Reshaping a nanobody against ribosome hibernation promoting factor

The target, ribosome hibernation promoting factor from Betaproteobacteria: MDITITGQNIEITEALESLIHEKFNKITRHFENITDVKFILKTENHNHIAECKLHLMHSEIFSDASGSDMYKVIDDLIHKIDRQVIKIKEKTKDHHQSEGVVRKHNQ

The starting binder, a nanobody (VHH) of 114 residues: QVQLVESGGGLVQAEGSLRLSCLVSGDITSDYALGWYRQAPGKQREFVARIHKDGIRSYADSVRGRFTISKDNSKKTLYLQMGSLQPEDTAVYYCRLTDRGEYWGQGTQVTVSS

Backbone model:
């Protein structure tokens, strides 16, 4: 899994890198099918924006967040991404369960 | 105690490629971060790329897609693979290490001619 961060009108500090690593690890601990992750952090006037694109084996997830505090914006963004990953994980389980069990169930 | 030695700079034509190296020596911990900065004449030193101790790589927007940072832990060497070079990339490139303090190399000159 390859994680990259790009800054637009903002310096990518070691503190921001560490924050993203810490927060994103919570996702990778329960979801293994992420191949590539790209973050873009921006400042526009007084607004902080963070975007994230995740590449999965057969799909992509994109989300963003904005606000007045980049640390809060990153936290919000990671939470949004985690919810989308959970939805994908649940869809995969549902397809596997419906595919093969019905014929042998004698209860 | 910690020394950083850059190498691989030089004169290269526009659209060319160059690989910079930074050899790290001395007493360092396992929790260090390594990066590249550059300074063109009359300008402030600017961030180019960094590799986090956990493998996350960060780039300035101006070099995204053209430069790749990497490291070889067995050789204690940081690399910057520079592709699609333009005259605007002309600068002194500095290696930076953050460990228990901040350390800088002496820099290596990169000159991109048209």
């Amino acid at each position: 899994m390859d994680i990259t961060i790009t800054g637009q009108n903002i310096e990518i500090t070691e503190a921001l890198e560490s924050l993203i690593h810490e927060k994103f690890n919570k996702i990778t601990r329960h979801f293994e099918n992420i191949t590539d992750v790209k973050f873009i952090l921006k400042t526009e006037n007084h607004n902080h924006i963070a975007e994230c694109k995740l590449h999965l084996m057969h799909s992509e997830i994109f989300s963003d967040a904005s606000g007045s505090d980049m640390y809060k914006v990153i936290d919000d963004l990671i939470h949004k991404i985690d919810r989308q990953v959970i939805k994908i994980k649940e869809k995969t389980k549902d397809h596997h369960q419906s595919e093969g069990v019905v014929r042998k169930h004698n209860q | 105690q910690v020394q950083l030695v850059e190498s691989g700079g030089g004169l290269v034509q526009a659209e060319g490629s160059l690989r910079l190296s930074c050899l790290v020596s001395g007493d360092i911990t396992s929790d260090y971060a390594l990066g590249w900065y550059r300074q063109a004449p009359g300008k402030q030193r600017e961030f180019v790329a960094r590799i986090h101790k956990d493998g996350i790589r960060s780039y300035a927007d101006s070099v995204r897609g053209r430069f790749t940072i990497s490291k070889d832990n067995s050789k204690k060497t940081l690399y910057l693979q520079m592709g699609s070079l333009q005259p605007e990339d002309t600068a002194v490139y500095y290696c930076r290490l953050t460990d228990r303090g901040e350390y800088w190399g002496q820099g290596t000159q990169v000159t991109v001619s048209s």

The site took in a strand of the target running from D2 to Q8, a loop from E11 to T13, and a helix bearing E14, E17, S18, I20 and H21. In the starting model, the binder's CDR2 lay along the strand and reached across to the helix, with further contacts from CDR3 and the framework. Residues are numbered sequentially along each chain, without an antibody numbering scheme.

All structures and binding effects described here were computed, not measured. Each trial made one or more swaps in the running best, which at first was the starting binder.

Trial 1. K53->R changed a CDR2 lysine that had no lasting contact with the target. The binder with this swap was expected to bind less avidly than the running best. The variant could not be placed on the target with confidence. Both side chains are positively charged, and the contacts did not explain the difference. K53 stayed.

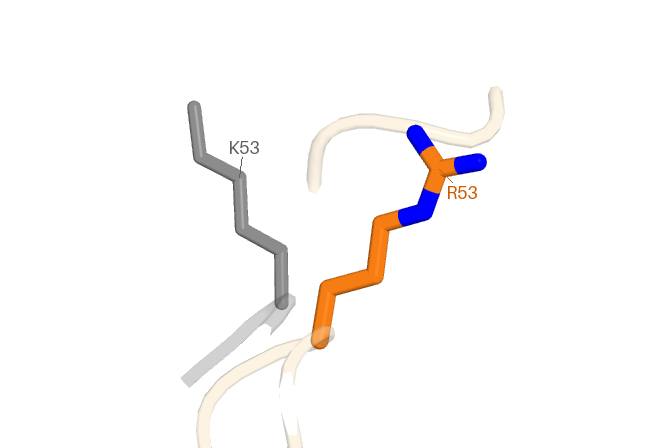
Close-up of K53->R, with the old side chain in gray and the new one in orange; target residues, blue in these close-ups, are too far away to be drawn here. Each close-up shows one of several predicted models, with close polar atoms joined by dashes; the description keeps to bonds found in a majority of the models.

Trial 2. I28->L + H52->F combined a swap in CDR1, where I28 had no steady hold on the target, with one in CDR2, where H52 hydrogen-bonded to the target's S18. The bottom line was much poorer predicted binding, and no reliable pose emerged. Phenylalanine cannot make histidine's side-chain hydrogen bond, and leucine might have altered the shape of CDR1. Because the swaps came together, neither could be blamed individually, and both were dropped.

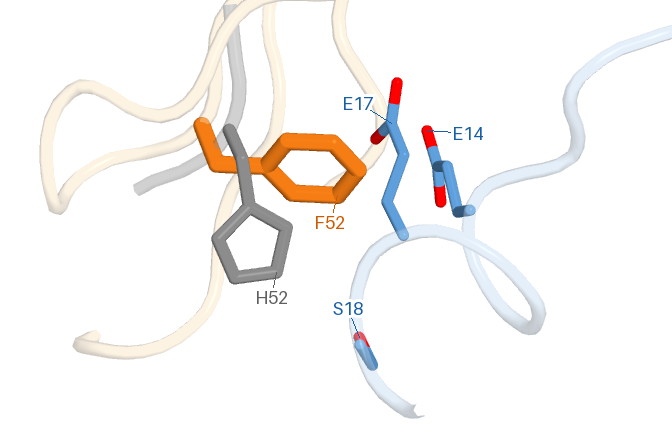
H52->F beside target residues E14, E17 and S18, with the variant superposed on the earlier design's pose.

Trial 3. D54->G removed the side chain of a CDR2 aspartate that lay against the target's H21 and hydrogen-bonded to it. For modelled binding, the swap was strongly beneficial. G54 only grazed H21. Elsewhere, the binder's R50 lost its salt bridge to the target's E14, and the binder's S58 no longer packed against E17, so the contacts did not account for the gain. Glycine may have let the loop turn more easily, or removing a negative charge may have helped near an acidic helix. This variant became the running best.

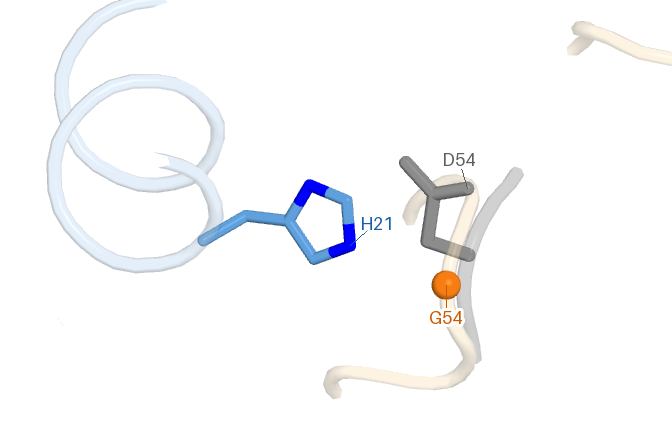
D54->G next to the target's H21.

Trial 4. R96->P replaced a CDR3 arginine that formed a salt bridge with the target's E14. The predicted outcome was a large loss of affinity, with no trustworthy placement of the binder. Proline cannot pair with a glutamate, and it also restricts the backbone and lacks an amide hydrogen. Either the missing charge or a distorted base of CDR3 could have been responsible. R96 was retained.

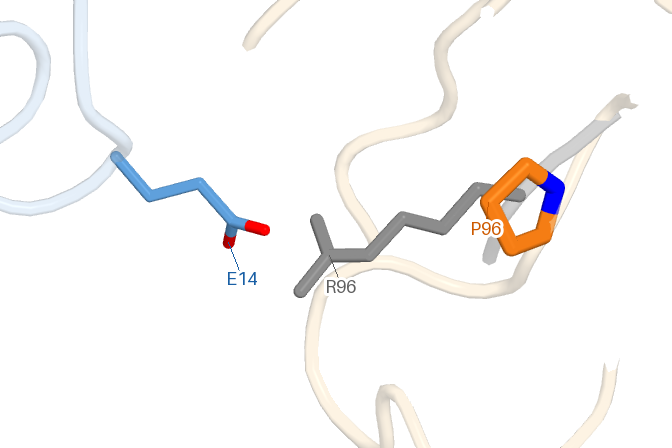
R96->P and the target's E14, with the variant overlaid on the earlier design's pose.

Trial 5. R50->K altered a CDR2 arginine that hydrogen-bonded to the backbone of the target's I12, rested against E14 and E17, and made a salt bridge with E17. The resulting binder was a far weaker predicted hit than the running best, and its pose was uncertain. Lysine preserved the charge, so charge alone was apparently not enough. Arginine's broad guanidinium group can donate hydrogen bonds in several directions, which probably let it engage the loop backbone and the helix at once. The swap was discarded.

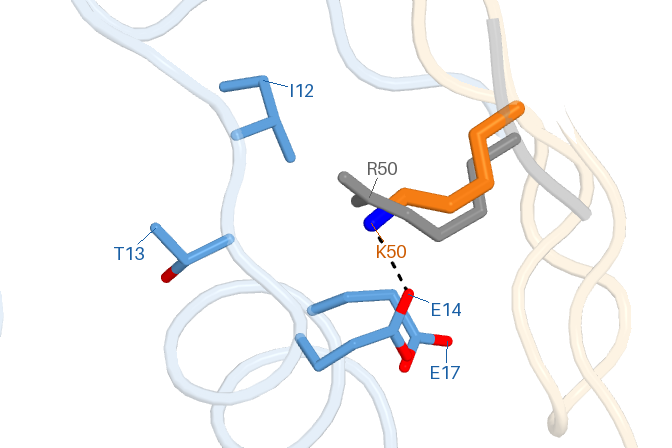
R50->K among target residues I12, T13, E14 and E17.

Trial 6. H52->V put a small, branched side chain in place of the CDR2 histidine, which in the running best leaned on the target's E17 and S18 and hydrogen-bonded to S18. Computed affinity was greatly diminished. V52 made only glancing contact with E17. Valine was probably too short to cover the stretch of helix that the ring had reached, and it offered no polar group in compensation. H52 remained.

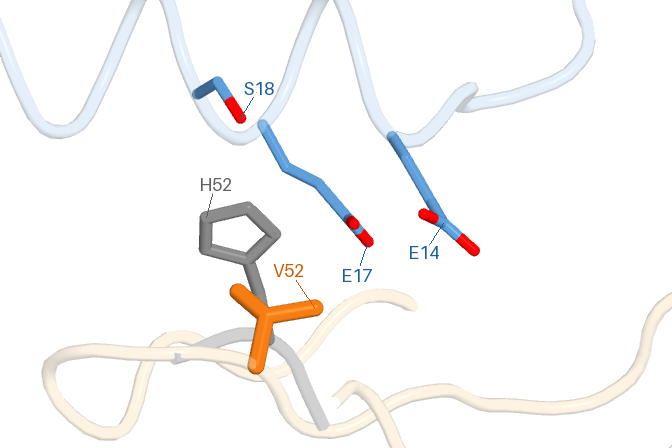
H52->V facing E14, E17 and S18 of the target.

Trial 7. I56->N introduced a polar amide at a CDR2 position that nestled against I3 and I5 of the target's strand and H21 of its helix. This binder was expected to bind far less avidly than the running best. It found no convincing pose. The likely reason was that isoleucine filled a largely hydrophobic patch between strand and helix, where an amide would give up water without finding good hydrogen-bond partners. The swap was not kept.

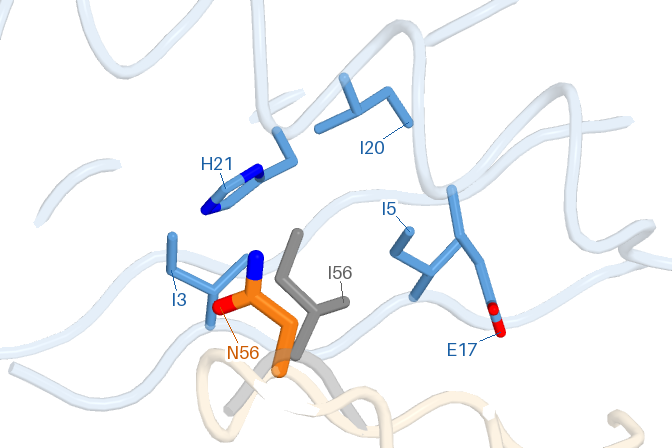
I56->N near target residues I3, I5, E17, I20 and H21, with the variant laid over the earlier design's pose.

Trial 8. I56->A cut the same isoleucine, with its contacts to the target's I3, I5 and H21, down to a methyl group. The result was much poorer predicted binding, again without a dependable pose. Alanine is nonpolar, so avoiding polarity was not sufficient. Together with the asparagine variant, this suggested that the patch needed enough hydrophobic bulk to fill it. I56 stayed in place.

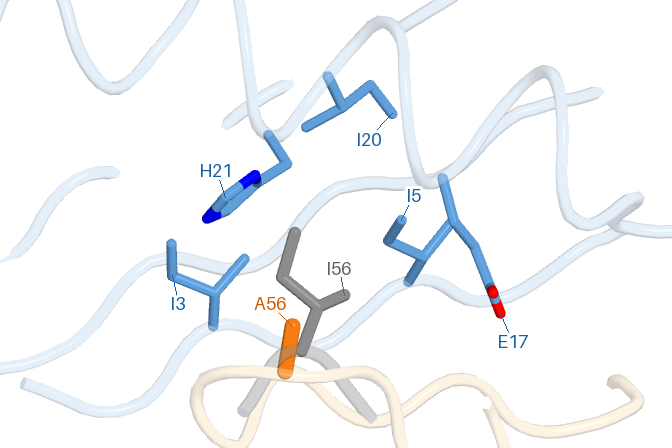
I56->A with the target's I3, I5, E17, I20 and H21, shown with the variant superposed on the earlier design's pose.

Trial 9. K53->N exchanged the CDR2 lysine, which now just brushed the target's H21, for a shorter, neutral residue. For computed binding, the swap was severely detrimental, and the binder's position became uncertain. So faint a contact did not explain so large an effect. Losing a positive charge might have mattered, but arginine had also fared worse than lysine, so charge could not be the whole story. The lysine was kept.

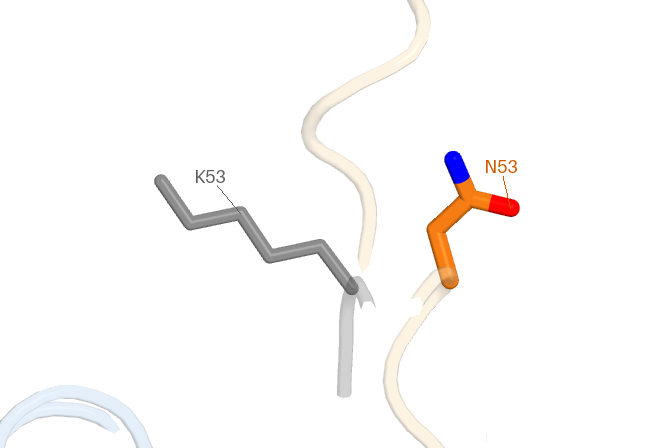
K53->N, with no target residue near enough to be drawn.

Trial 10. S58->L enlarged a CDR2 serine that sat against the target's I12 and hydrogen-bonded to E17. The prediction was a steep loss of affinity, and no credible bound arrangement was found. Leucine might look like a good partner for I12, but it has no hydroxyl to offer E17. It probably also took up more room than was available between the target's loop and helix. S58 was retained.

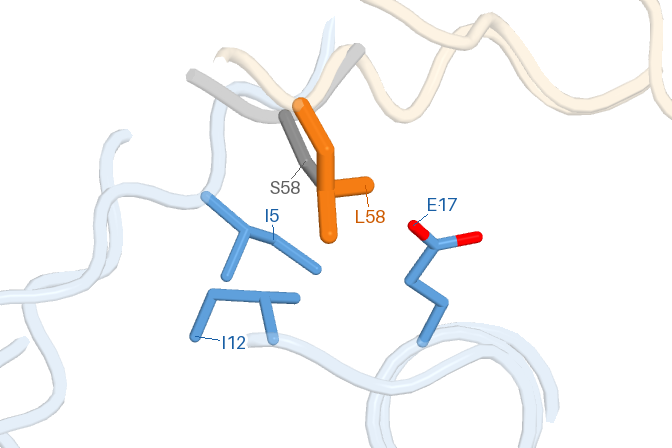
S58->L beside I5, I12 and E17 of the target.

Trial 11. H52->K placed a flexible, positively charged chain where the CDR2 histidine touched the target's E17 and S18 and hydrogen-bonded to the latter. This binder was a much weaker hit in the prediction than the running best. It could not be positioned reliably, despite the nearby glutamates that might have attracted lysine. The shape of a compact ring seemed to matter more here than a complementary charge. The swap was dropped.

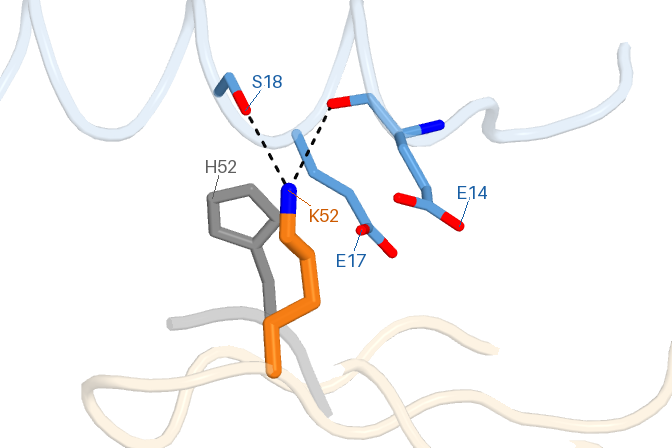
H52->K opposite target residues E14, E17 and S18.

Trial 12. A33->D + S58->E introduced two acidic residues. A33, in CDR1, lightly touched the target's E14, while S58, in CDR2, contacted I12 and hydrogen-bonded to E17. Modelled affinity fell far below that of the running best, and the pose was not dependable. Each swap brought a carboxylate close to a target glutamate, making repulsion a plausible cause. Glutamate, like leucine, may also have been too large for position 58. Their separate effects were unknown, and neither swap was carried forward.

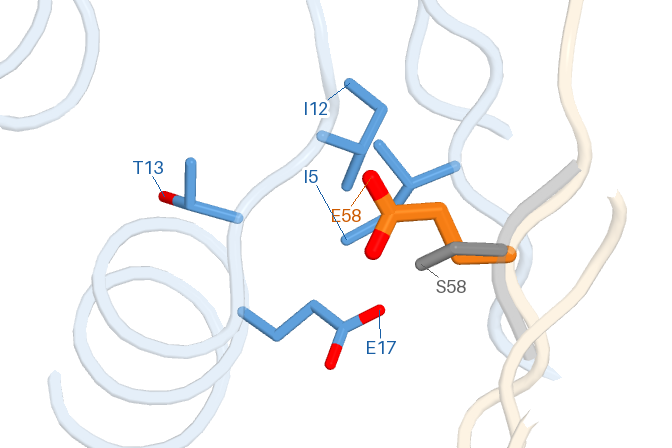
S58->E near the target's I5, I12, T13 and E17, with the variant overlaid on the earlier design's pose.

Trial 13. Y59->F removed the hydroxyl from a CDR2 tyrosine whose backbone hydrogen-bonded to the backbone of the target's I5 and G7. The binder with this swap was expected to bind more avidly than the running best. F59 preserved the same pairing, which does not require a side-chain hydroxyl. The unchanged contacts left the gain unexplained, although a less polar ring may have been easier to settle beside the strand. The variant became the running best.

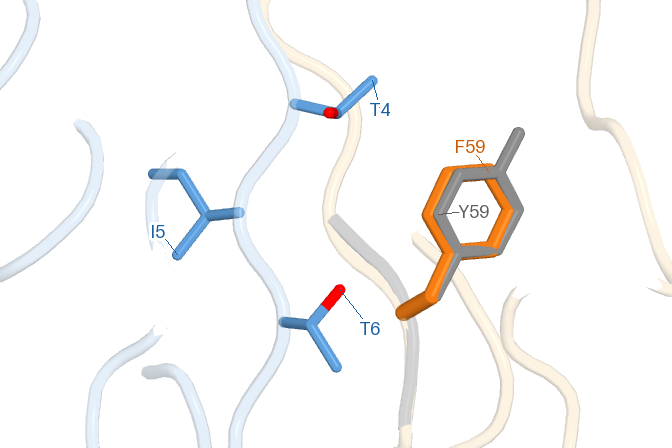
Y59->F alongside T4, I5 and T6 of the target.

Trial 14. G55->I added a branched hydrophobic side chain to a CDR2 position that had only skimmed the target's I3. The upshot was improved predicted binding. I55 rested against H21 and formed a backbone-to-backbone hydrogen bond with I3. Nearby, the binder's H52 traded its contacts with S18 for packing against E14 and a hydrogen bond to E17. The binder's I56 also gained contact with E17, while its R57 lost packing against T4. Covering H21 and extending the strand pairing probably outweighed the losses. This became the new running best.

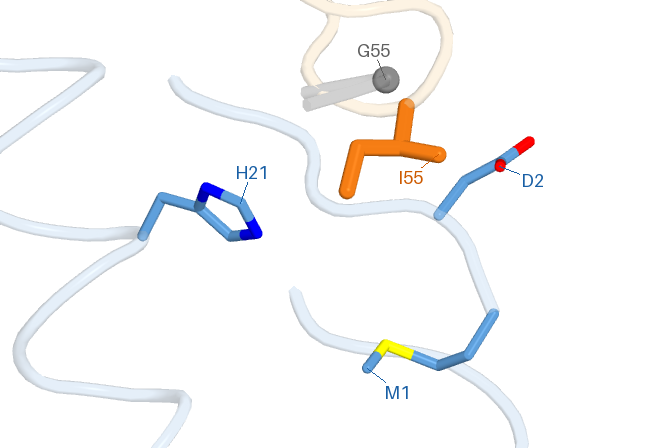
G55->I with target residues M1, D2 and H21.

Trial 15. H52->R replaced the CDR2 histidine, which by then lay against the target's E14 and E17 and hydrogen-bonded to E17. For predicted binding, the swap was highly detrimental. Yet R52 formed salt bridges with both glutamates, packed against E17 and hydrogen-bonded to S18, while the binder's A33 lost contact with E14. These attractive-looking contacts did not explain the decline. As with lysine, a long charged chain may have been costly to immobilize and strip of water, particularly with the binder's R50 and R96 already serving those glutamates. The swap was rejected.

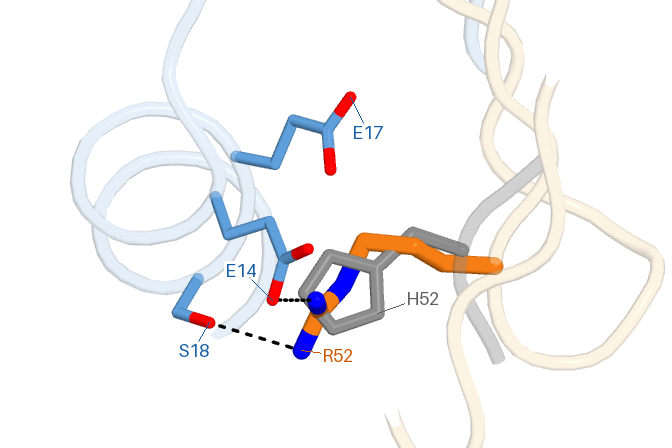
H52->R among the target's E14, E17 and S18.

Trial 16. K53->N + R96->Y changed the CDR2 lysine, then in faint contact with the target's S18 and H21, and the CDR3 arginine that was salt-bridged to E14. The predicted outcome was a large drop in affinity. N53 had no persistent target contact, Y96 hardly reached E14, and the binder's I55 lost its packing against H21. Losing the salt bridge was a plausible cause, consistent with the proline variant. However, K53->N alone had already been costly in an earlier design, so the tyrosine could not be singled out. Both swaps were dropped.

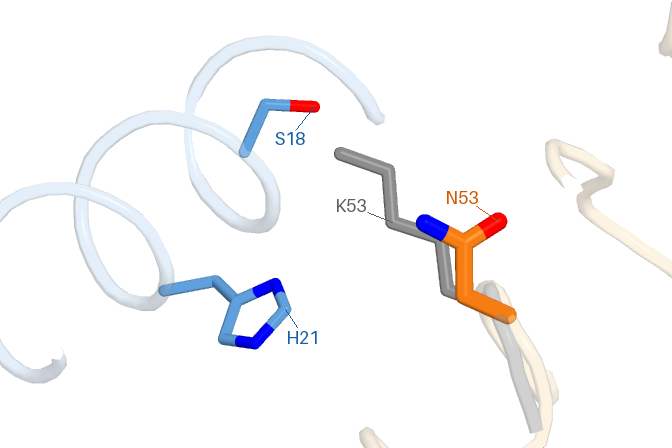
K53->N near S18 and H21 of the target.

Trial 17. H52->F + I55->V made two changes in CDR2. H52 had contacted the target's E14 and hydrogen-bonded to E17 while lying against it, and I55 had covered H21 and paired with the backbone of I3. The binder with both swaps was a stronger predicted hit than the running best. F52 spread across E14, E17 and S18. V55 kept the H21 contact without the hydrogen bond to I3, and the binder's R57 gained packing against D2.

A flat, neutral ring may have suited the helix surface, but neither swap could be credited alone. H52->F had fared poorly in trial 2, with a different partner swap and a different starting point, so its context evidently mattered. Both swaps were carried forward.

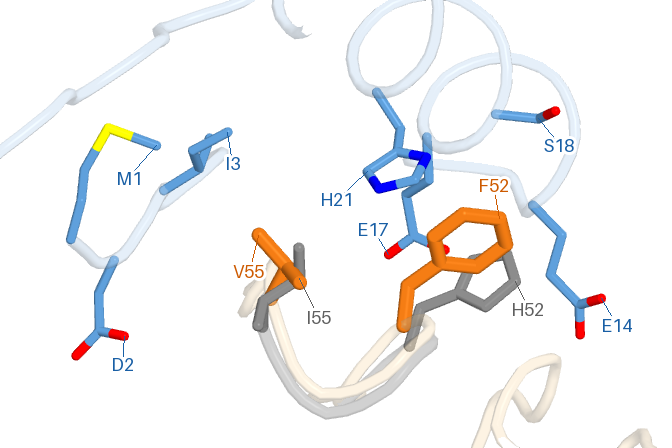
H52->F + I55->V with target residues M1, D2, I3, E14, E17, S18 and H21.

Trial 18. F52->L substituted an aliphatic side chain for the CDR2 ring that spanned the target's E14, E17 and S18. Predicted affinity was sharply diminished relative to the running best. L52 retained contact only with E17. Leucine is hydrophobic too, so the result pointed to the ring's breadth and flatness, in keeping with the poor showings of valine, lysine and arginine. F52 stayed.

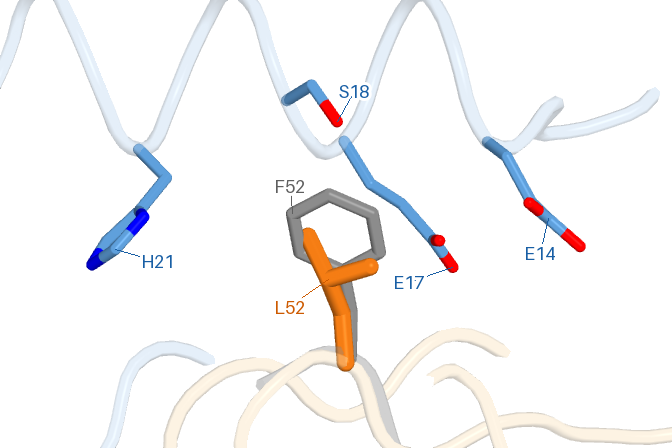
F52->L beside the target's E14, E17, S18 and H21.

The best design overall came from trial 17. It differed from the start by H52->F + D54->G + G55->V + Y59->F, all in CDR2. It was predicted to bind far better than the starting nanobody, and its interface was modelled with confidence.

Its sequence: QVQLVESGGGLVQAEGSLRLSCLVSGDITSDYALGWYRQAPGKQREFVARIFKGVIRSFADSVRGRFTISKDNSKKTLYLQMGSLQPEDTAVYYCRLTDRGEYWGQGTQVTVSS

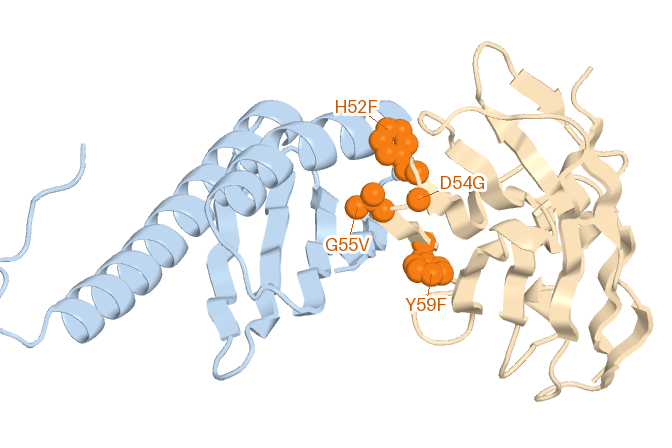
The whole final complex, with the target in pale blue, the binder in pale orange and the side chains that differ from the start as orange spheres.

Along the target's strand, the predictions favored a binder that paired backbone to backbone, through R57 with I3 and I5, F59 with I5 and G7, and D61 with G7. Position 59 did better with phenylalanine than tyrosine. Between strand and helix, they favored the hydrophobic bulk of I56 against the target's I3, I5 and H21, supported by valine or isoleucine at binder position 55 and glycine at 54.

Against the acidic helix, they favored arginine at binder position 50 for the target's E17 and the I12 backbone, and arginine at 96 for E14. The small hydroxyl side chain of the binder's S58 suited E17, and position 52 called for a flat ring, with phenylalanine alongside V55 the best combination tried. Lysine was preferred at 53 for reasons the contacts did not reveal. The predictions argued against a small or polar residue at 56, a larger one at 58, aliphatic or long charged chains at 52, lysine in place of R50 and, more tentatively, new acidic groups facing E14 and E17.